The target was a DUF3221 domain-containing protein from Erysipelothrix.

Target sequence: MRFMKKNNRIVVLFLMFTLLIGCQATHQTRTLITDKSSINHPFIVTYVTGKFSEYGYSVNQDEQIKIYKDNEEKWTFIQTAPDNTESIITVMWDGQSEIAETIFVQVANKVVYKR

Starting minibinder sequence: SGRPLTERDLRMLRRIFARIIERAYRALGVPPEEARELAQRLAARLAQAVVEEANSNPAITRFDIIRLIDDLNDAADRDPRAFLREVEEEFGPQ

Structure prediction before any mutation:
């Protein structure tokens, strides 16, 4: 029964899906965001930090994550470590909502997730 | 959670779900325009159901919704045919 328990429907969706695919990319000029008050910065930093952690990368509090708007729906977050390796997350996000989708992850110069 | 999902959140969910579903159809060889149209209809229904459940159940958090997005992406990648069968069964035309 898919709708028998409302709370369980989302949980059932979590449990039912584990399978695989491949993808493509488009080139865009991106804009560095310097005014953090123009976006929902508290949400997206928490989100991106959590995503890095899922891939084993802990963002140091002294490190700066550069925030780029690639277009109206795609945002890229770049952190450069003291050893000059780059860790990158690209998300589908509108700049304000508390809903985002990770589509690319690179940890210390190594691509570990691509949609 | 203390905040209900907004109309902006619903729009973002629809776009994300449509992208995931369209990619799954495209992986199975469905032509691009048809894949987009099918995905948009299914995504609208899926996003509405998620917003309704999240707004009616205080135990459901934004983290749960973000995790659902990740799980759907993983499912669509791993087996697009099985993924679409489940989505179509739940949210397909009736």
């Amino acid at each position: 029964m898919r709708f028998m328990k409302k709370n369980n429907r989302i949980v059932v969706l979590f449990l039912m899906f584990t399978l695989l695919i491949g993808c493509q990319a488009t080139h865009q000029t991106r804009t560095l965001i310097t005014d953090k008050s123009s976006i929902n910065h508290p949400f997206i930093v928490t989100y991106v930090t959590g995503k890095f952690s899922e891939y084993g990368y802990s963002v140091n509090q002294d490190e700066q994550i550069k925030i780029y708007k690639d277009n109206e729906e795609k945002w890229t977050f770049i952190q450069t470590a003291p050893d000059n390796t780059e860790s990158i997350i690209t998300v589908m996000w509108d700049g304000q909502s508390e809903i985002a989708e990770t589509i690319f992850v690179q940890v210390a110069n190594k691509v570990v997730y691509k949609r | 959670s203390g905040r209900p999902l907004t109309e902006r959140d619903l729009r973002m969910l629809r776009r994300i779900f449509a992208r995931i579903i369209e990619r799954a159809y495209r992986a199975l060889g469905v032509p691009p325009e048809e894949a987009r149209e099918l995905a948009q209809r299914l995504a609208a229904r899926l996003a509405q159901a998620v917003v309704e459940e999240a707004n009616s159940n205080p135990a459901i958090t934004r983290f749960d919704i973000i995790r659902l997005i990740d799980d759907l992406n993983d499912a669509a990648d791993r087996d697009p045919r099985a993924f679409l069968r489940e989505v179509e069964e739940e949210f397909g035309p009736q």

All structures and effects on binding described here were computed, not measured.

## Candidate 1: L13W

Against the running best, still the starting design, the L13W variant lost heavily on predicted affinity. L13, in the binder's first helix, had rested against target I99. With tryptophan, the complex could not be modelled reliably, suggesting that the large indole did not fit where leucine had.

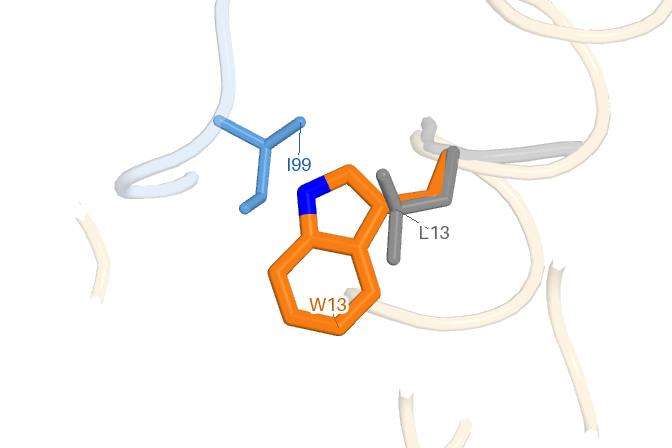
L13W laid onto the earlier pose beside target I99, with the old side chain gray, the new one orange and target residues blue. Only one of the repeated predictions is pictured each time, with dashes for its possible hydrogen bonds; a bond that most other predictions lack is treated as absent in the text.

## Candidate 2: D71L+R78S

D71L+R78S was predicted to be unfavorable for binding. In binder helix 3, D71 had touched target F14, while R78 had lain along target T18, L19 and L20 and hydrogen-bonded to the T18 backbone. Neither replacement held a contact, and the binder shifted, losing further contacts with this hydrophobic N-terminal stretch. The two effects could not be separated.

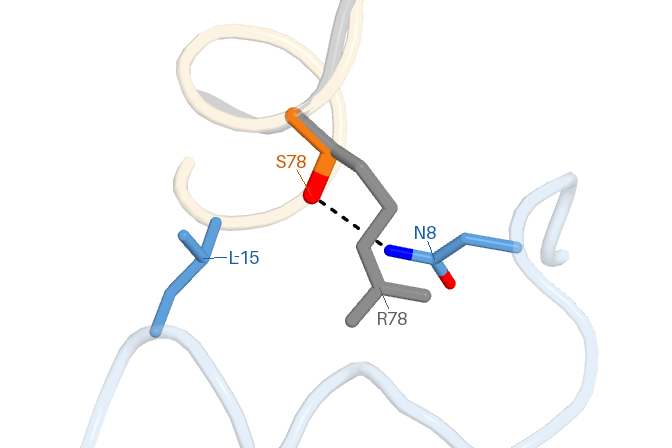
R78S near target N8 and L15, with the old binder laid onto the new pose.

## Candidate 3: R3Q+M12F

The R3Q+M12F variant's predicted affinity decreased. Glutamine removed the salt bridge from binder loop residue R3 to target E98. In helix 1, phenylalanine kept methionine's contacts with target M92, W93 and I99 but exchanged D94 for E73, and binder D9 lost its hydrogen bond to the target E98 backbone. Either the missing charge or the rigid ring could have been responsible.

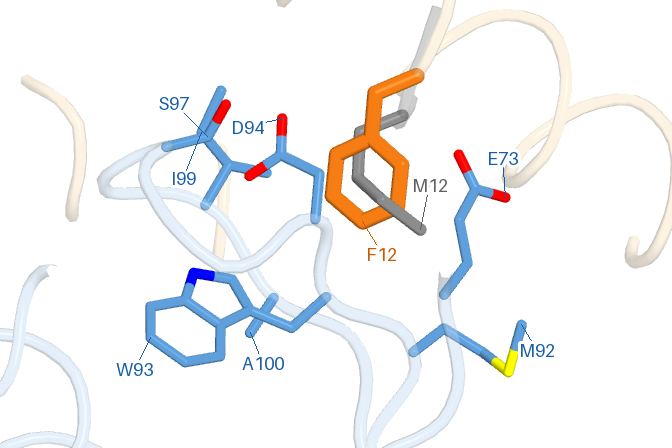
M12F among target E73, M92, W93, D94, S97, I99 and A100.

## Candidate 4: R8H+D79F

Against the running best, the R8H+D79F variant lost on modelled affinity. Histidine in helix 1 stayed against target Q96 and S97, but replaced arginine's salt bridge to target D94 with a hydrogen bond. Binder loop position 79 made no lasting contact as either residue, although an indirect effect of phenylalanine could not be excluded.

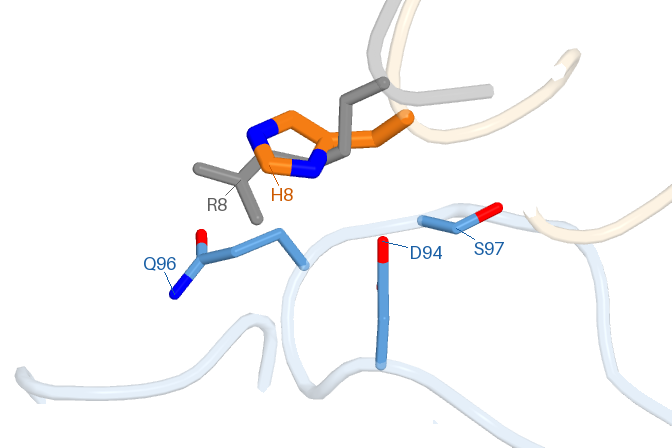
R8H with target D94, Q96 and S97.

## Candidate 5: N73E

N73E was strongly unfavorable for predicted binding. N73, in binder helix 3, had hydrogen-bonded to both target E101 and target R115. Glutamate formed a salt bridge with R115 but brought its negative charge close to E101. A neutral amide can serve both neighbors, whereas the carboxylate's repulsion apparently outweighed its new ion pair.

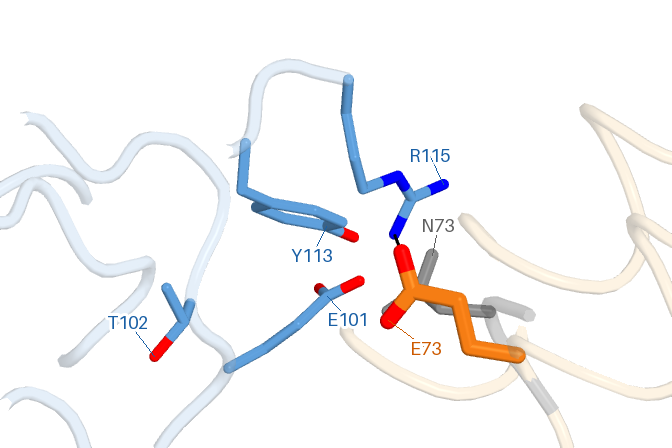
Binder mutation N73E with target E101, T102, Y113 and R115.

## Candidate 6: E53Q+D64A

The E53Q+D64A variant's predicted affinity increased, and it became the running best. E53 in binder helix 2 had touched target K6 and I10, and D64 in helix 3 had grazed target F14. Neither replacement kept a contact, and the binder moved, also parting its A75 from target F17. The gain thus accompanied a looser hold on the N-terminal stretch, and no new contact explained it.

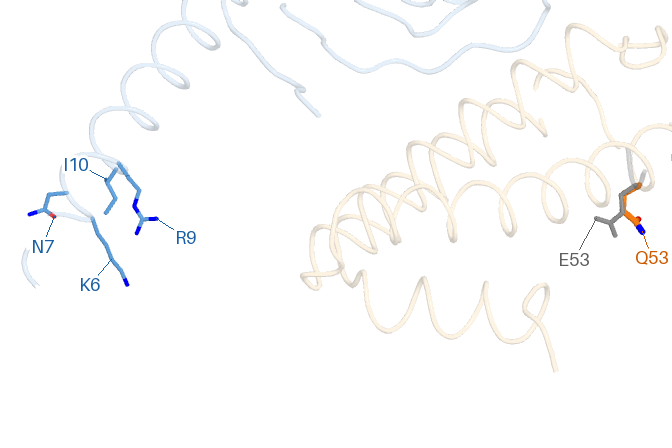
E53Q near target K6, N7, R9 and I10.

## Candidate 7: I66A

Against the running best, the I66A variant won on predicted affinity and was carried forward. Isoleucine in helix 3 had leaned on target F43 and Y47, whereas alanine only brushed Y47. The binder repositioned, bringing its R3 against target E98 and its R67 into a salt bridge with target E54. The smaller side chain probably allowed a better overall fit.

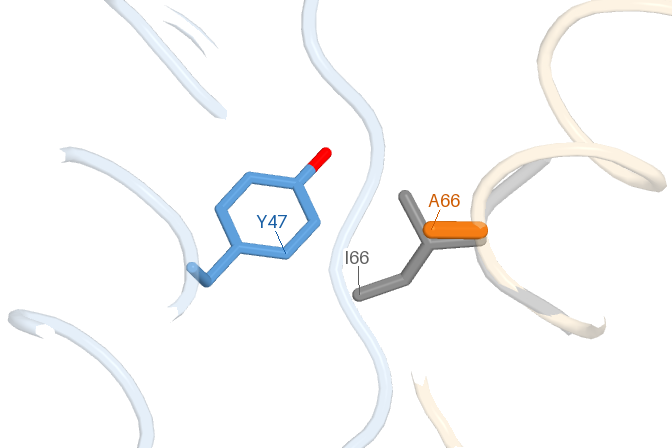
I66A beside target Y47, with the old binder laid onto the new pose.

## Candidate 8: L46I+D71V

L46I+D71V was computed to be unfavorable. Neither binder position had a stable contact in the running best. Isoleucine in helix 2 now grazed target L13, and valine in helix 3 met target F17. These added hydrophobic contacts did not explain the loss, though both replacements are β-branched and may have suited their helices less well.

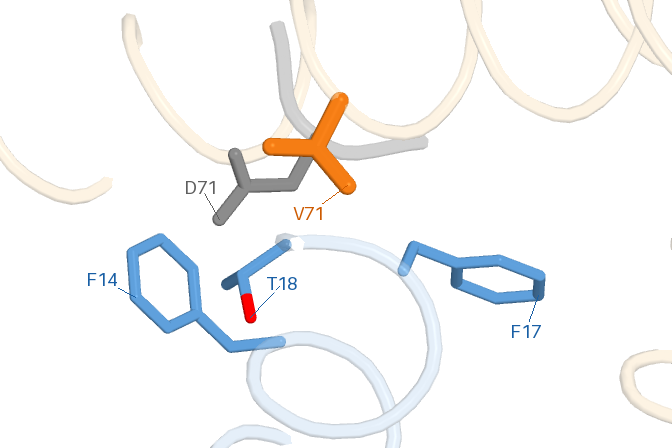
D71V near target F14, F17 and T18.

## Candidate 9: L68F+N73Q

The L68F+N73Q variant's expected affinity decreased. In helix 3, position 68 held no target contact before or after. Glutamine at 73 kept the hydrogen bond to target E101 but traded the one to R115 for one to Y113. The longer amide may have bridged E101 and R115 less well, although L68F could also have contributed.

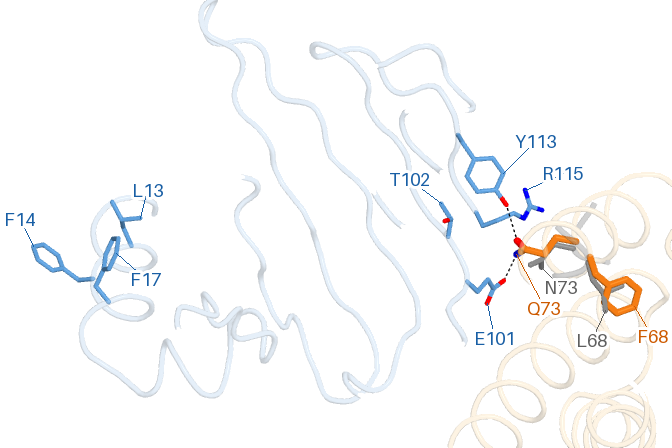
N73Q and L68F with target L13, F14, F17, E101, T102, Y113 and R115.

## Candidate 10: R81E+V87K

Against the running best, the R81E+V87K variant won on modelled affinity and took its place. Both positions lay in binder helix 4, without lasting target contacts before or after. The interface contacts therefore offered no explanation for the gain.

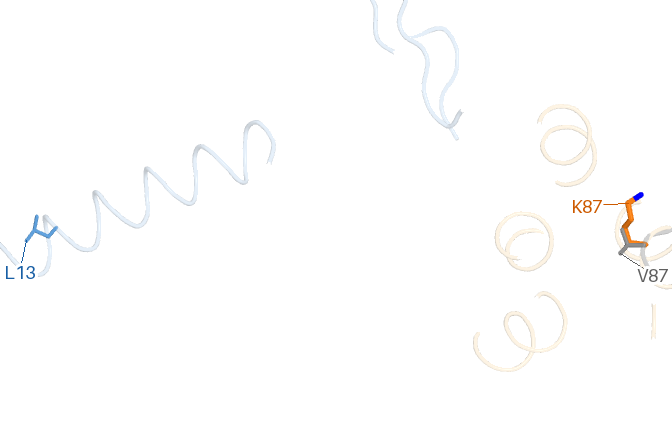
V87K with target L13.

## Candidate 11: R3Y+I69P

R3Y+I69P was predicted to be highly unfavorable. Tyrosine lost the contact of binder R3 with target E98. Proline still touched target E101, as I69 had, but other helix 3 residues let go: R62 no longer lay against target E98, nor I65 against I99, nor A66 against Y47. Proline lacks a backbone NH and plausibly distorted the helix, though it was not tested alone.

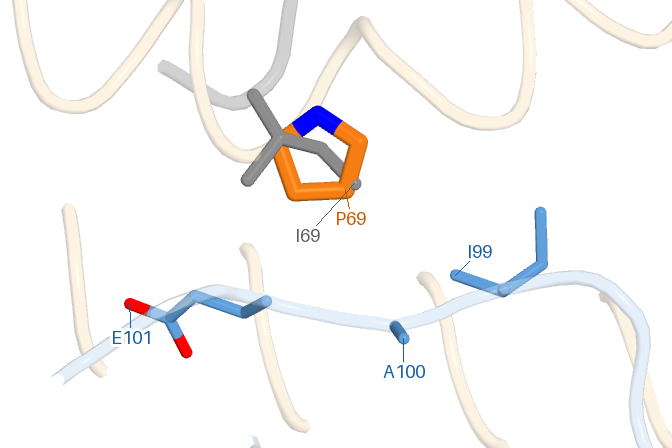
I69P with target I99, A100 and E101.

## Candidate 12: M12Q

The M12Q variant's predicted affinity was essentially maintained, and the running best stayed unchanged. Glutamine lost the contact with target M92 but still met W93, D94, S97 and I99. A flexible side chain of similar length apparently sufficed here, even a polar one.

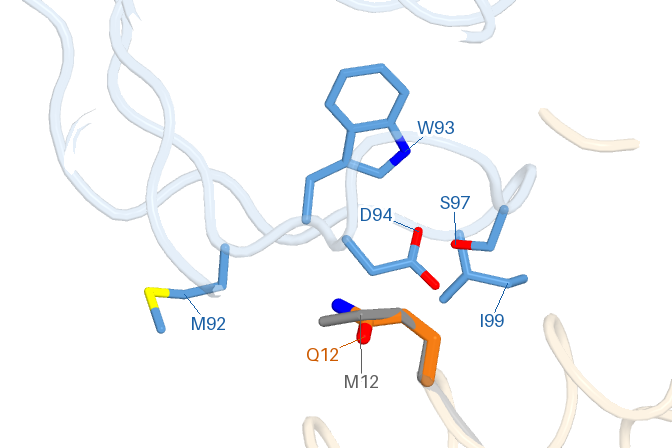
M12Q among target M92, W93, D94, S97 and I99.

## Candidate 13: A35G+F63D

Against the running best, the A35G+F63D variant roughly tied on computed affinity and was not kept. Position 35 in helix 2 had no steady partner either way. F63 in helix 3 had only skimmed target E54, and aspartate lost that touch, which seemed to matter little.

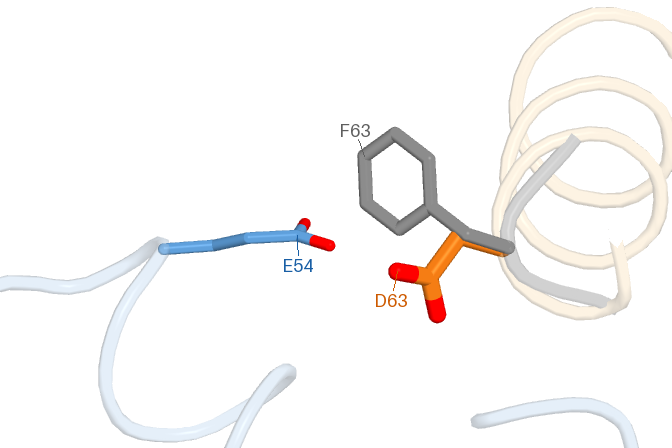
F63D near target E54.

## Candidate 14: A64D+A75E

A64D+A75E had no appreciable effect on predicted binding and was set aside. Neither helix 3 position engaged the target before or after. Since the pair restored the original D64, alanine there did not appear essential to the earlier gain.

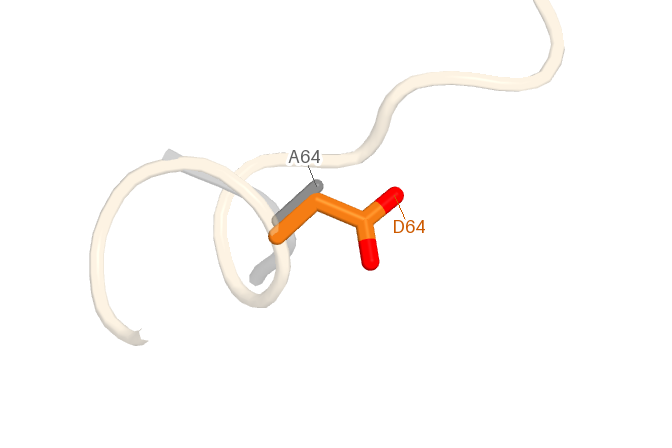
A64D, with no target residue close enough to draw.

## Candidate 15: S56G+E81R

The S56G+E81R variant's modelled affinity stayed about level, and neither mutation was retained. Position 56 in helix 2 and position 81 in helix 4 remained without stable target contacts. Tolerance of the restored R81 hinted that V87K mattered more in candidate 10, but no variant isolated it.

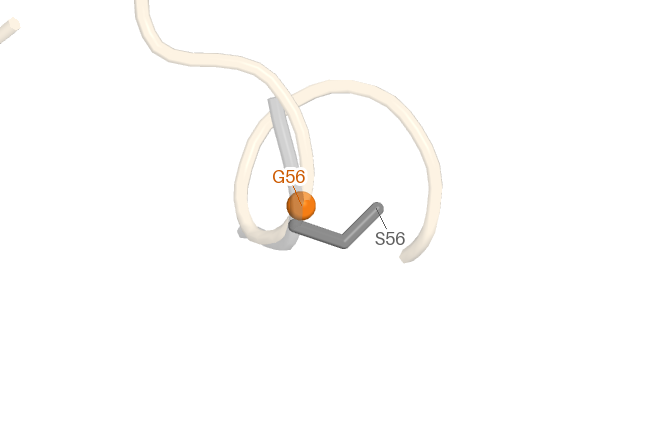
S56G, with no target residue close enough to draw.

## Candidate 16: R8K+D9N

Against the running best, the R8K+D9N variant lost by a wide margin on predicted affinity. In helix 1, lysine held none of R8's contacts with target D94, Q96 and S97. Asparagine hydrogen-bonded to target D94 instead of the E98 backbone. The binder shifted, drawing its M12 away from target S97 and I99. Two chemically conservative mutations had apparently unseated the helix from this target loop.

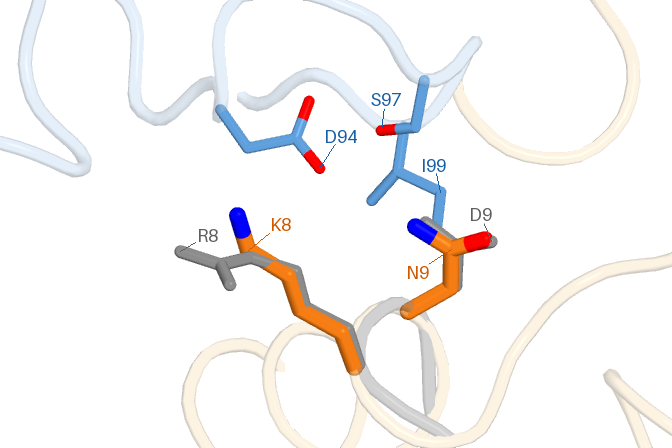
D9N and R8K with target D94, S97 and I99, the old binder laid onto the new pose.

## Candidate 17: R8Q+M12Q

R8Q+M12Q left predicted binding about the same and was not adopted. Glutamine at 8 kept only a hydrogen bond to target D94, glutamine at 12 behaved as before, and binder I65 lost touch with target I99. The R8 salt bridge thus seemed dispensable, so its loss alone was unlikely to explain candidates 4 and 16. This cast suspicion on D9N in the latter, without proving it.

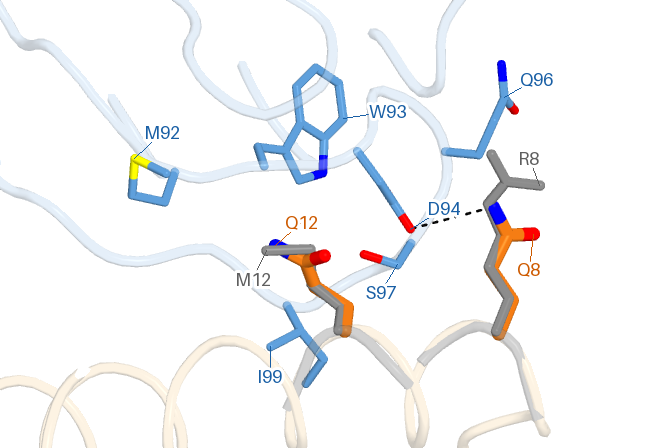
M12Q and R8Q with target M92, W93, D94, Q96, S97 and I99.

## What the predictions favored

The best design overall was candidate 10, carrying E53Q+D64A+I66A+R81E+V87K. Its modelled interface was confident, and it was predicted to bind far better than the starting design.

Final sequence: SGRPLTERDLRMLRRIFARIIERAYRALGVPPEEARELAQRLAARLAQAVVEQANSNPAITRFAIARLIDDLNDAADRDPEAFLREKEEEFGPQ

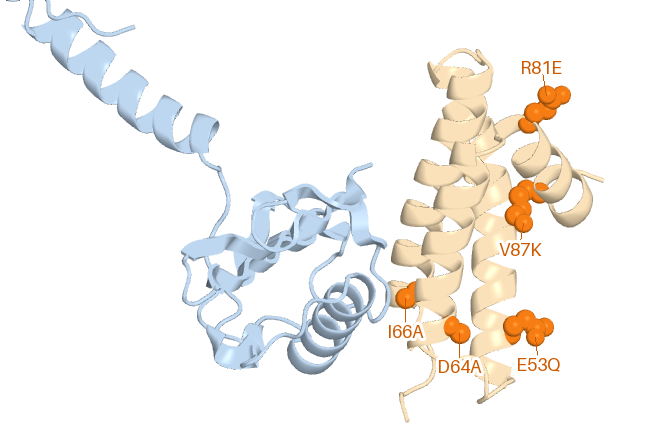
The final complex, with the target pale blue, the binder pale orange and side chains that differ from the start as orange spheres.

Binder helices 1 and 3 carried the interface, chiefly against the target's M92 to E101 segment. In helix 1, the predictions favored leucine at 13 against target I99, a flexible methionine or glutamine at 12, and retaining D9 at the target E98 backbone. Position 8 accepted arginine or glutamine facing target D94. Binder R15 and R19 paired with target E73, though neither was varied.

In helix 3, the predictions favored a small residue at 66 beside target Y47 and a neutral asparagine at 73 between target E101 and R115. Binder I65 and I69 met target I99 and E101, while R62 and D70 formed salt bridges with target E98 and K51.

The changes to avoid were tryptophan at 13, glutamate at 73 and, on evidence from paired mutations only, proline at 69 and R8K+D9N. The final design made no steady contact with the target's hydrophobic N-terminal stretch, and the predictions gave little reason to pursue it.